# Mutating a nanobody against a Succinimonas ATP-binding protein

The target was an ATP-binding protein from Succinimonas: MIVEKEFNSDIESLNDIQDFISQTAKNCDIPENIILRLNICTDEIVSNIIKFSEARTLSLKFVSGDDGRSFCSISYIDNGKPFNPVTEAKELDTSVPLEDREEGGMGVFIVKKMTKSVTYERDGNLNIFTISI

The starting binder was a 122-residue nanobody: QVQLQESGGGLVQAGGSLRLSCAASGTISILNAMGWYRQAPGKERELVASIFGDDRTNYADSVKGRFTISRDNAKNTVYLQMNSLKPEDTAVYYCAVWVFADSPDLPDEVYWGQGTQVTVSS

Predicted starting complex, target first:
């Protein structure tokens, strides 16, 4: 099953984006703990897109189905400036001990912890960031 | 094992405020999500607010602008500040903690508190 929806790339849309993910995942019989992992990842990814890519719009593509190892995948597709969060996540992973991170800044490190895979691709004027859980 | 102790519920007049607390025992870290759910008579339990880390919060539409979730990681405690309370907020409020497994072969765990009654009179 493939479900896709477009949103404005702004903070006011974040709740609608999370509702879309939660409803779509429930319709695909995805367990609640996996939905919670998706919500946590989406909050981080969308916040980064809003902050760094300066996109006007953001599309989410949800793909259900098991490739033998995953419950689902989500692609976050924006038309902003090139931004590769995989490179930035490596810097965050090495800079601060976990016990000192109470003020936030967990970034894409959290996404990597919560998912089985994370990929990034720039296709023309689009950033395509994909997670699988 | 995680054990949860809720406090702060009670009777309050409409327009008033309450602060709920939930202290967690056991192994809790900033990598665990914590939150509040509520269940009114005859309704399904619904998410009210959740927090992950120190600033990743989510709120139900019905409470946005009135409720604030926070956590004190040193005390393993999550709080729900409830302002401008309405009779519709009357429910049993439950604390929850999600503990995420590091391995895909092991289940994630959720722990629930006993619930605390919040009653808002008009």
């Amino acid at each position: 099953m493939i479900v896709e929806k477009e949103f404005n790339s702004d903070i006011e849309s974040l709740n609608d984006i999370q509702d879309f993910i939660s409803q779509t995942a429930k319709n695909c019989d995805i367990p609640e703990n996996i939905i919670l992992r998706l919500n946590i990842c989406t909050d981080e990814i969308v916040s980064n897109i809003i902050k760094f890519s300066e996109a006007r719009t953001l599309s989410l593509k949800f793909v259900s189905g098991d490739d033998g190892r995953s419950f689902c995948s989500i692609s976050y597709i924006d038309n902003g400036k090139p931004f590769n969060p995989v490179t930035e996540a490596k810097e965050l992973d090495t800079s601060v001990p976990l016990e000192d991170r109470e003020e936030g800044g967990m970034g894409v490190f959290i996404v990597k912890k919560m998912t089985k895979s994370v990929t990034y691709e720039r296709d023309g004027n689009l950033n395509i960031f994909t997670i699988s859980i | 094992q995680v054990q949860l102790q809720e406090s702060g519920g009670g009777l309050v007049q409409a327009g008033g405020s309450l602060r709920l607390s939930c202290a967690a025992s056991g192994t809790i870290s900033i990598l665990n999500a914590m939150g509040w759910y509520r269940q009114a008579p005859g309704k399904e339990r619904e998410l009210v607010a959740s927090i992950f880390g120190d600033d990743r919060t989510n709120y139900a539409d019905s409470v946005k602008g009135r409720f604030t979730i926070s956590r004190d990681n040193a005390k393993n405690t999550v709080y729900l500040q409830m302002n401008s309370l309405k009779p519709e907020d009357t429910a049993v409020y439950y604390c929850a903690v999600w503990v995420f497994a590091d391995s895909p072969d092991l289940p994630d765990e959720v722990y629930w508190g006993q619930g605390t009654q919040v009653t808002v009179s008009s």

Let us begin with the site, numbering each chain sequentially. It was largely helical, with the target's hydrophobic Leu36, Ile40, Ile110 and Met114 lying among charged residues such as Arg37, Glu44 and Lys113. The nanobody reached it with all three binding loops, CDR1, CDR2 and CDR3. All structures and binding effects here were predicted, not measured.

## p.Asp54Pro + p.Pro104Val

Pairing p.Asp54Pro in CDR2 with p.Pro104Val in CDR3 improved predicted binding, and both were carried forward. Pro104 had only grazed target Lys116, whereas valine packed against it and Thr115. Position 54 stayed marginal, while binder Arg56 gained packing on target Glu44. The valine's closer fit may have helped, but neither mutation was tested alone.

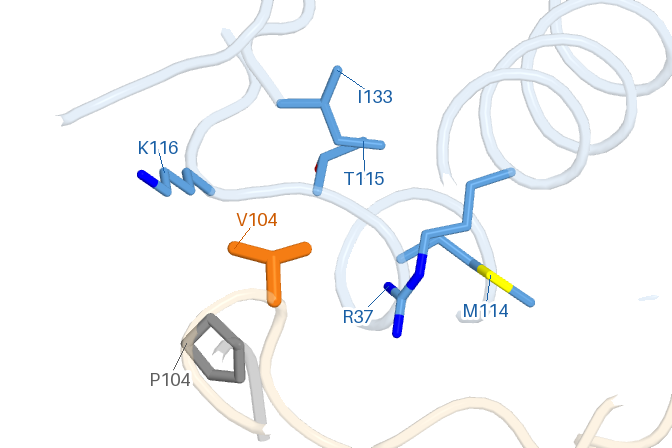
Here is p.Pro104Val, with the old side chain gray, the new one orange, and target residues, including Thr115, Lys116 and Ile133, blue. Throughout, dashed lines are the polar contacts of just the one model drawn; the discussion ignores those that don't recur across predictions.

## p.Asp102Ile

The CDR3 mutant p.Asp102Ile ranked lower than the best design so far. Both side chains merely brushed target Lys113, but binder Asp105 lost its salt bridge to target Lys116, and binder Phe52 left target Met114. An acid plausibly suited these lysine-rich surroundings better than a hydrocarbon.

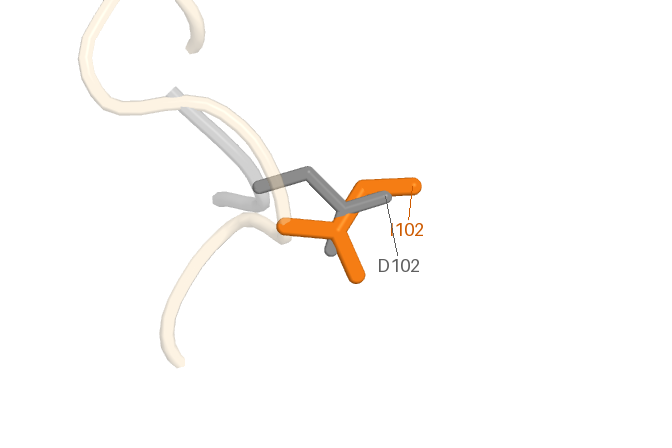
This is p.Asp102Ile, with no target residue near enough to draw.

## p.Phe100Tyr

The calculation strongly disfavored p.Phe100Tyr in CDR3. Phenylalanine had nestled among target Leu36, Arg37, Ile40 and Met114; with tyrosine, the binder could not be placed reliably. The only addition was a hydroxyl, so we might infer that this mostly nonpolar pocket lacked room or a hydrogen-bond partner for it.

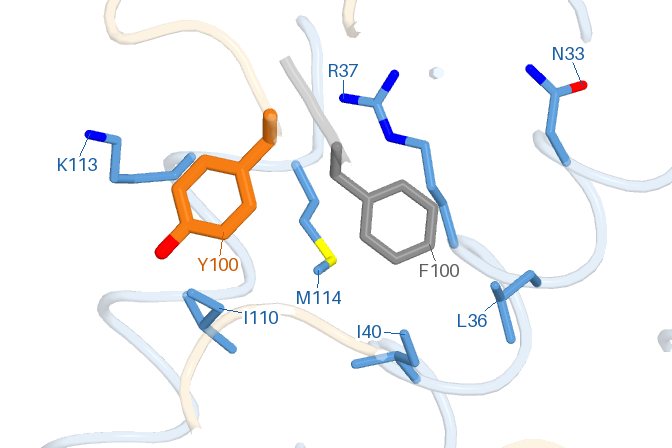
We see p.Phe100Tyr among target Leu36, Arg37, Ile40 and Met114.

## p.Gly53Ser + p.Phe100Asp

Predicted binding was greatly reduced by p.Gly53Ser in CDR2 together with p.Phe100Asp. Gly53 had skimmed target Leu98 and Met106, and the mutant gave no dependable structure to compare. Putting a charge in the ring's hydrophobic seat was probably costly, although the serine may have contributed.

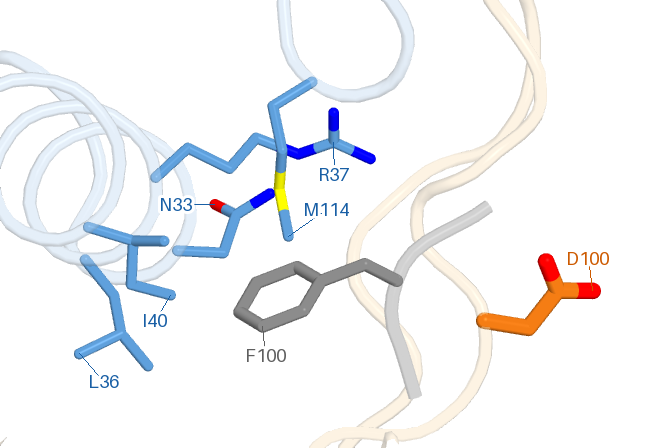
Here p.Phe100Asp is laid onto the earlier pose, beside target Leu36, Arg37, Ile40 and Met114.

## p.Ala33Val

With p.Ala33Val in CDR1, the modelled interface improved, giving a new best design so far. Alanine had scarcely reached target Leu36, while valine's two extra carbons packed against it, a likely source of the gain. The binder also shifted, so that its Phe52 stopped packing on target Ile110 and Met114, and its Arg56 on target Glu44.

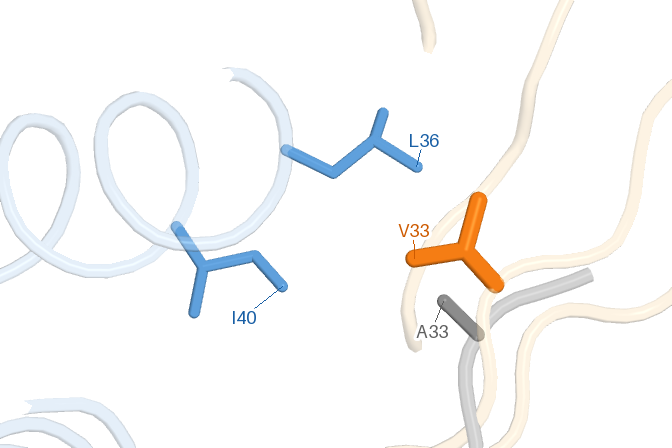
This view shows p.Ala33Val with target Leu36 and Ile40.

## p.Ile30Val

Predicted binding was essentially unchanged by p.Ile30Val in CDR1, so isoleucine stayed. A glancing contact with target Met106 gave way to one with target Arg101. In this pose the position appeared too peripheral for one carbon to matter.

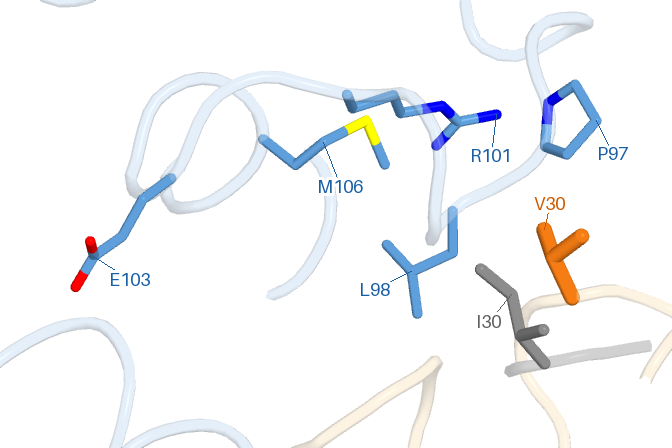
Around p.Ile30Val are target Leu98, Arg101 and Met106.

## p.Asp105Pro

The modelled interface deteriorated with p.Asp105Pro in CDR3. Aspartate had lightly touched target Lys116, and proline found no lasting partner. Despite some new packing elsewhere, binder Leu31, Val33 and Phe100 lost contact with target Ile110, Leu36 and Ile40, respectively. Proline removes the charge and restricts the backbone, and either might have unsettled the fit.

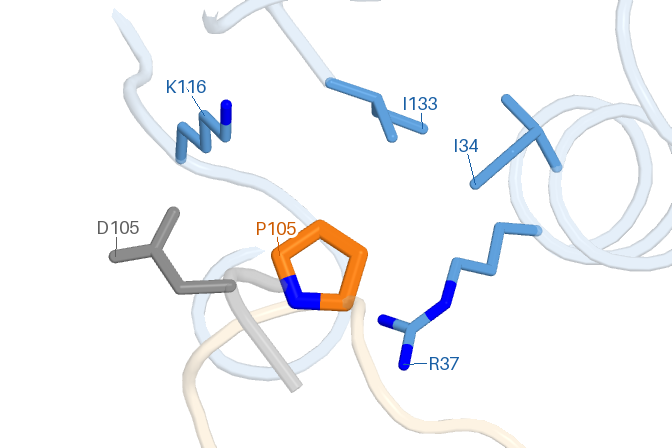
Here is p.Asp105Pro near target Arg37 and Lys116, with the old binder laid onto the new pose.

## p.Val33His + p.Asp102Thr

The combination of p.Val33His and p.Asp102Thr was disfavored by the calculation. Histidine still packed on target Leu36, but threonine could not keep Asp102's salt bridge to target Lys113. The binder's framework Tyr37 also lost packing on target Glu32, though its Ile30 and Phe52 gained hydrophobic contacts. The missing charge pair is a reasonable suspect, without clearing the histidine.

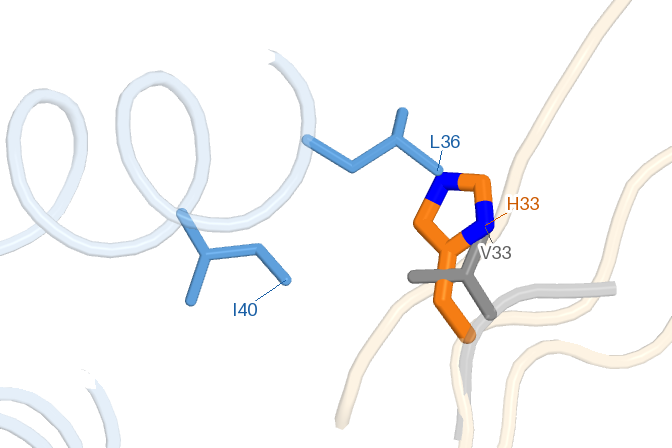
We see p.Val33His beside target Leu36 and Ile40.

## p.Val33Tyr

The p.Val33Tyr mutant ranked about level with the best design so far, and valine was retained. The ring reached target Ile40 as well as Leu36, and binder Phe52 and Val104 gained packing. However, binder Leu31 and Tyr37 no longer packed on target Ile110 and Glu32, respectively. Gains and losses seemed to cancel.

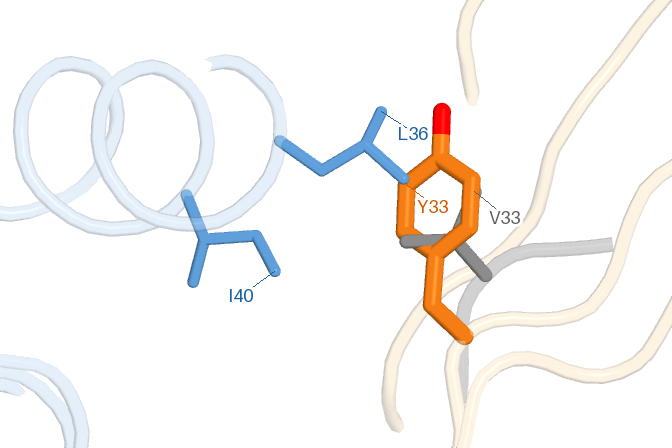
Target Leu36 and Ile40 are drawn with p.Val33Tyr.

## p.Pro54Arg

The calculation favored p.Pro54Arg in CDR2, and this mutant became the best design so far. Proline had made no consistent contact. Arginine formed a salt bridge with target Glu44 and a backbone hydrogen bond with target Asp43, suggesting that a long, positive side chain suited this acidic patch. Binder Leu31, Val33 and Phe52 also gained packing on target Met114, Ile40 and Gln18, respectively.

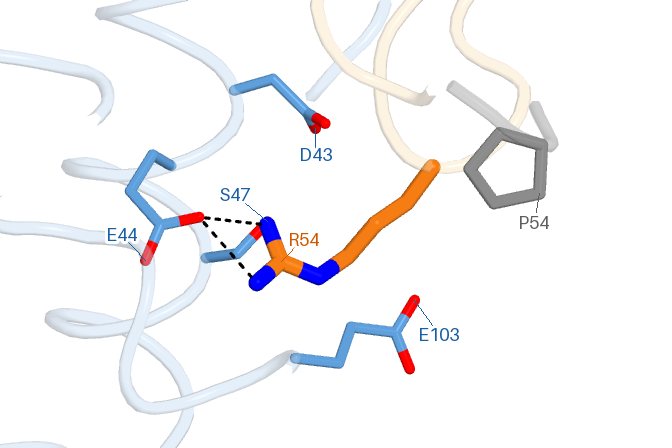
Here is p.Pro54Arg near target Asp43, Glu44 and Ser47, with the old binder laid onto the new pose.

## p.Arg54Ile + p.Ser103Tyr

Combining p.Arg54Ile with p.Ser103Tyr in CDR3 was expected to reduce affinity. Isoleucine gave up arginine's links to the acidic patch, and tyrosine found no stable partner where serine had brushed target Arg37 and Lys113. The binder moved, shedding the packing that had arrived with Arg54. That fitted a useful role for arginine, though the tyrosine's share was unresolved.

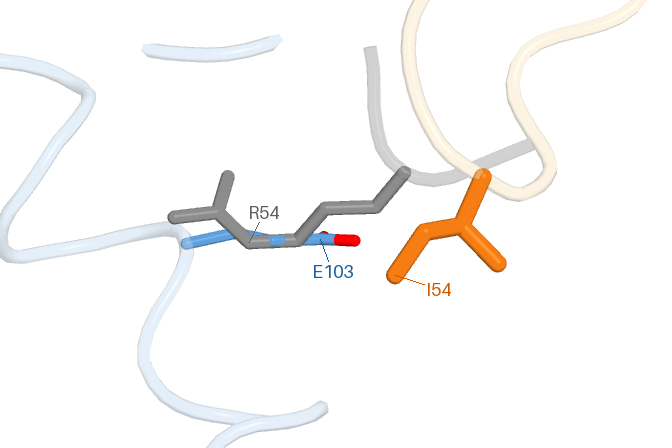
This shows p.Arg54Ile and target Glu103, with the old binder laid onto the new pose.

## p.Phe100Met + p.Asp108Gln

The double CDR3 mutant p.Phe100Met + p.Asp108Gln ranked far lower, and its placement was uncertain. Asp108 had hydrogen-bonded to target Asn33 and formed a salt bridge with target Arg37. Glutamine lacks that charge, and flexible methionine lacks phenylalanine's flat face, so two neighboring supports may have weakened together.

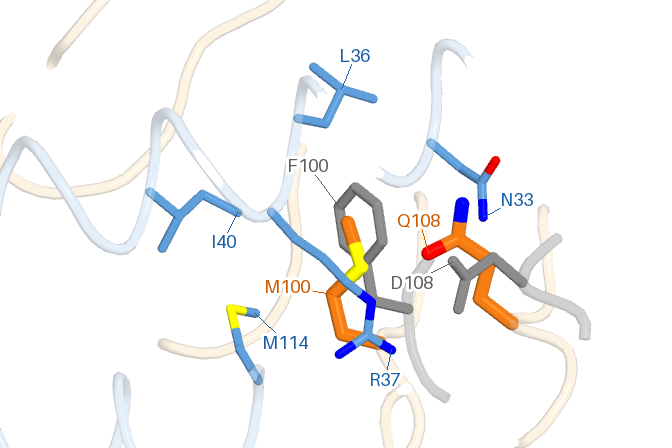
We see p.Phe100Met + p.Asp108Gln with target Asn33, Leu36, Arg37 and Ile40.

## p.Leu31Arg + p.Phe52Trp

Predicted binding was reduced with p.Leu31Arg in CDR1 and p.Phe52Trp in CDR2. Leucine had rested against target Ile110, Lys113 and Met114, whereas arginine made only faint contacts. Tryptophan kept Phe52's packing on target Gln18 and Asn39 and added Ile40, but binder Arg54 and Phe100 lost their backbone hydrogen bonds. A positive charge may have been ill suited to a greasy patch beside a lysine, although the larger ring could also have interfered.

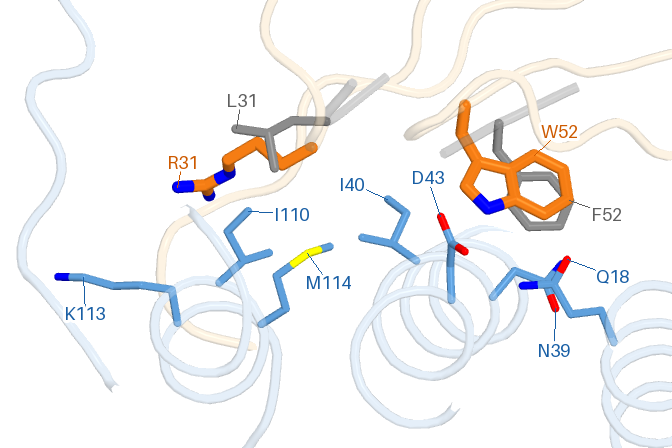
Here p.Leu31Arg + p.Phe52Trp appears with target Gln18, Asn39, Ile40, Ile110 and Lys113.

## p.Arg56Glu + p.Phe100Gly

The modelled interface deteriorated sharply with p.Arg56Glu in CDR2 and p.Phe100Gly, leaving no trustworthy pose. Arg56 had packed on target Leu14 and formed a salt bridge with target Asp43. Glutamate would set acid against acid, while glycine would leave the hydrophobic pocket empty. Either could have done the damage.

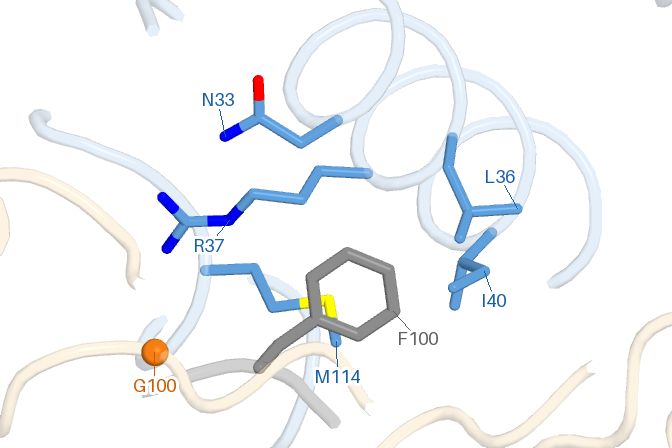
This view shows p.Phe100Gly amid target Leu36, Arg37, Ile40 and Met114.

## p.Trp98His + p.Phe100Leu

Together, p.Trp98His and p.Phe100Leu in CDR3 were expected to reduce affinity greatly. Trp98 had covered target Glu32, Asn33 and Leu36, next to the pocket holding binder Phe100. No convincing complex emerged, perhaps because shrinking both aromatic residues removed too much packing surface.

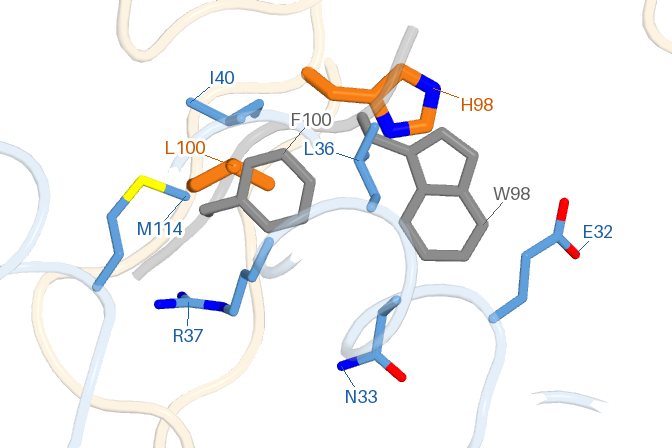
Target Glu32, Asn33, Leu36 and Ile40 accompany p.Trp98His + p.Phe100Leu.

## p.Val33Asp

On its own, p.Val33Asp ranked lower. Aspartate still met target Leu36 but lost valine's packing on Ile40, and binder Leu31 came away from target Met114. Since the much larger tyrosine had been tolerated earlier, the likely problem was a charge against a hydrophobic surface.

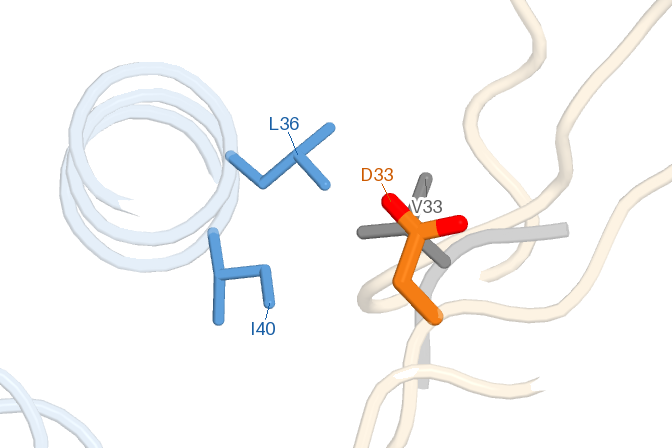
Here is p.Val33Asp next to target Leu36 and Ile40.

## p.Gly53Leu + p.Phe100Leu

The calculation disfavored p.Gly53Leu + p.Phe100Leu. Leu53, like glycine, hardly engaged the target. Leu100 held on to target Leu36, Arg37 and Met114, but lacked the ring's packing on Ile40 and the backbone hydrogen bond to Lys113. Binder Val104 gained a backbone bond to that lysine, while binder Leu31, Val33 and Arg54 each lost an interaction. Leucine seemed to fill the pocket only partly, though its effect was not isolated.

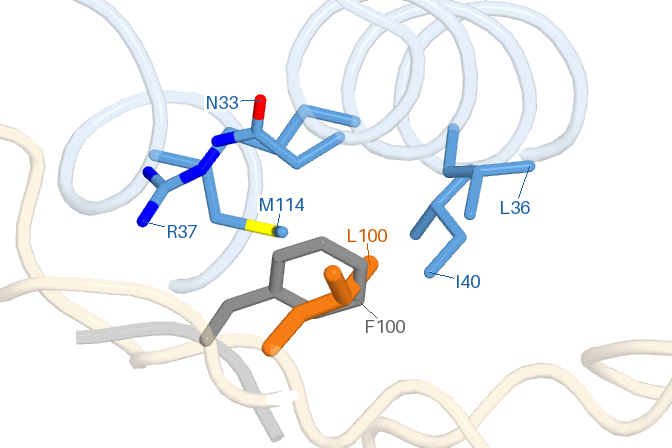
We see p.Phe100Leu among target Leu36, Arg37, Ile40 and Met114.

## p.Leu31Val

With p.Leu31Val, predicted binding was about the same, and leucine was kept. Valine preserved packing on target Ile110 and Met114 and exchanged Lys113 for Ile40, while binder Phe100 lost its backbone hydrogen bond. Either aliphatic side chain apparently served this patch.

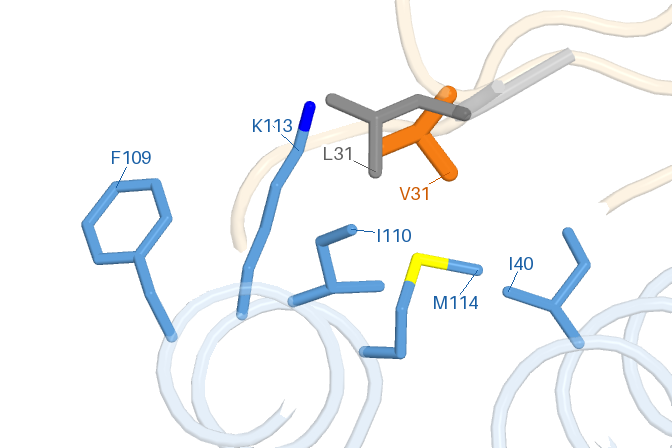
This shows p.Leu31Val with target Ile40, Ile110, Lys113 and Met114.

## The overall best: p.Ala33Val + p.Asp54Arg + p.Pro104Val

The best design overall had this sequence: QVQLQESGGGLVQAGGSLRLSCAASGTISILNVMGWYRQAPGKERELVASIFGRDRTNYADSVKGRFTISRDNAKNTVYLQMNSLKPEDTAVYYCAVWVFADSVDLPDEVYWGQGTQVTVSS

It ranked far higher than the starting nanobody, although its interface was predicted with only moderate confidence.

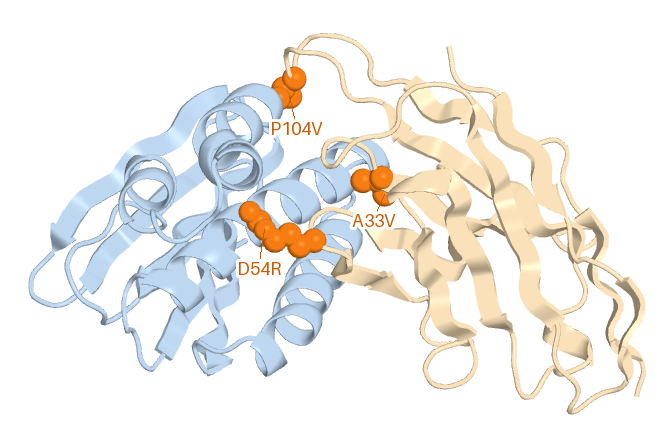
The whole complex shows the target in pale blue and the binder in pale orange, with side chains that differ from the start as orange spheres.

So what did this target want from a binder? At the center, the predictions favored phenylalanine at binder position 100, against target Leu36, Arg37, Ile40 and Met114. Every mutant replacing it ranked lower, although only tyrosine was tested alone. Around it, they favored hydrophobic packing from the binder: leucine or valine at 31, and valine or tyrosine at 33. Binder Trp98 and Val104 extended that packing, but changed only alongside other mutations.

At the rim, the predictions favored complementary charges. Binder Arg54 and Arg56 paired with target Glu44 and Asp43, while binder Asp102, Asp105 and Asp108 paired with target Lys113, Lys116 and Arg37. Single mutations supported the choices at 54, 102 and 105. The changes to avoid, by these calculations, were altering the binder's Phe100, putting charge on its hydrophobic contacts, and removing the charged side chains that matched the rim.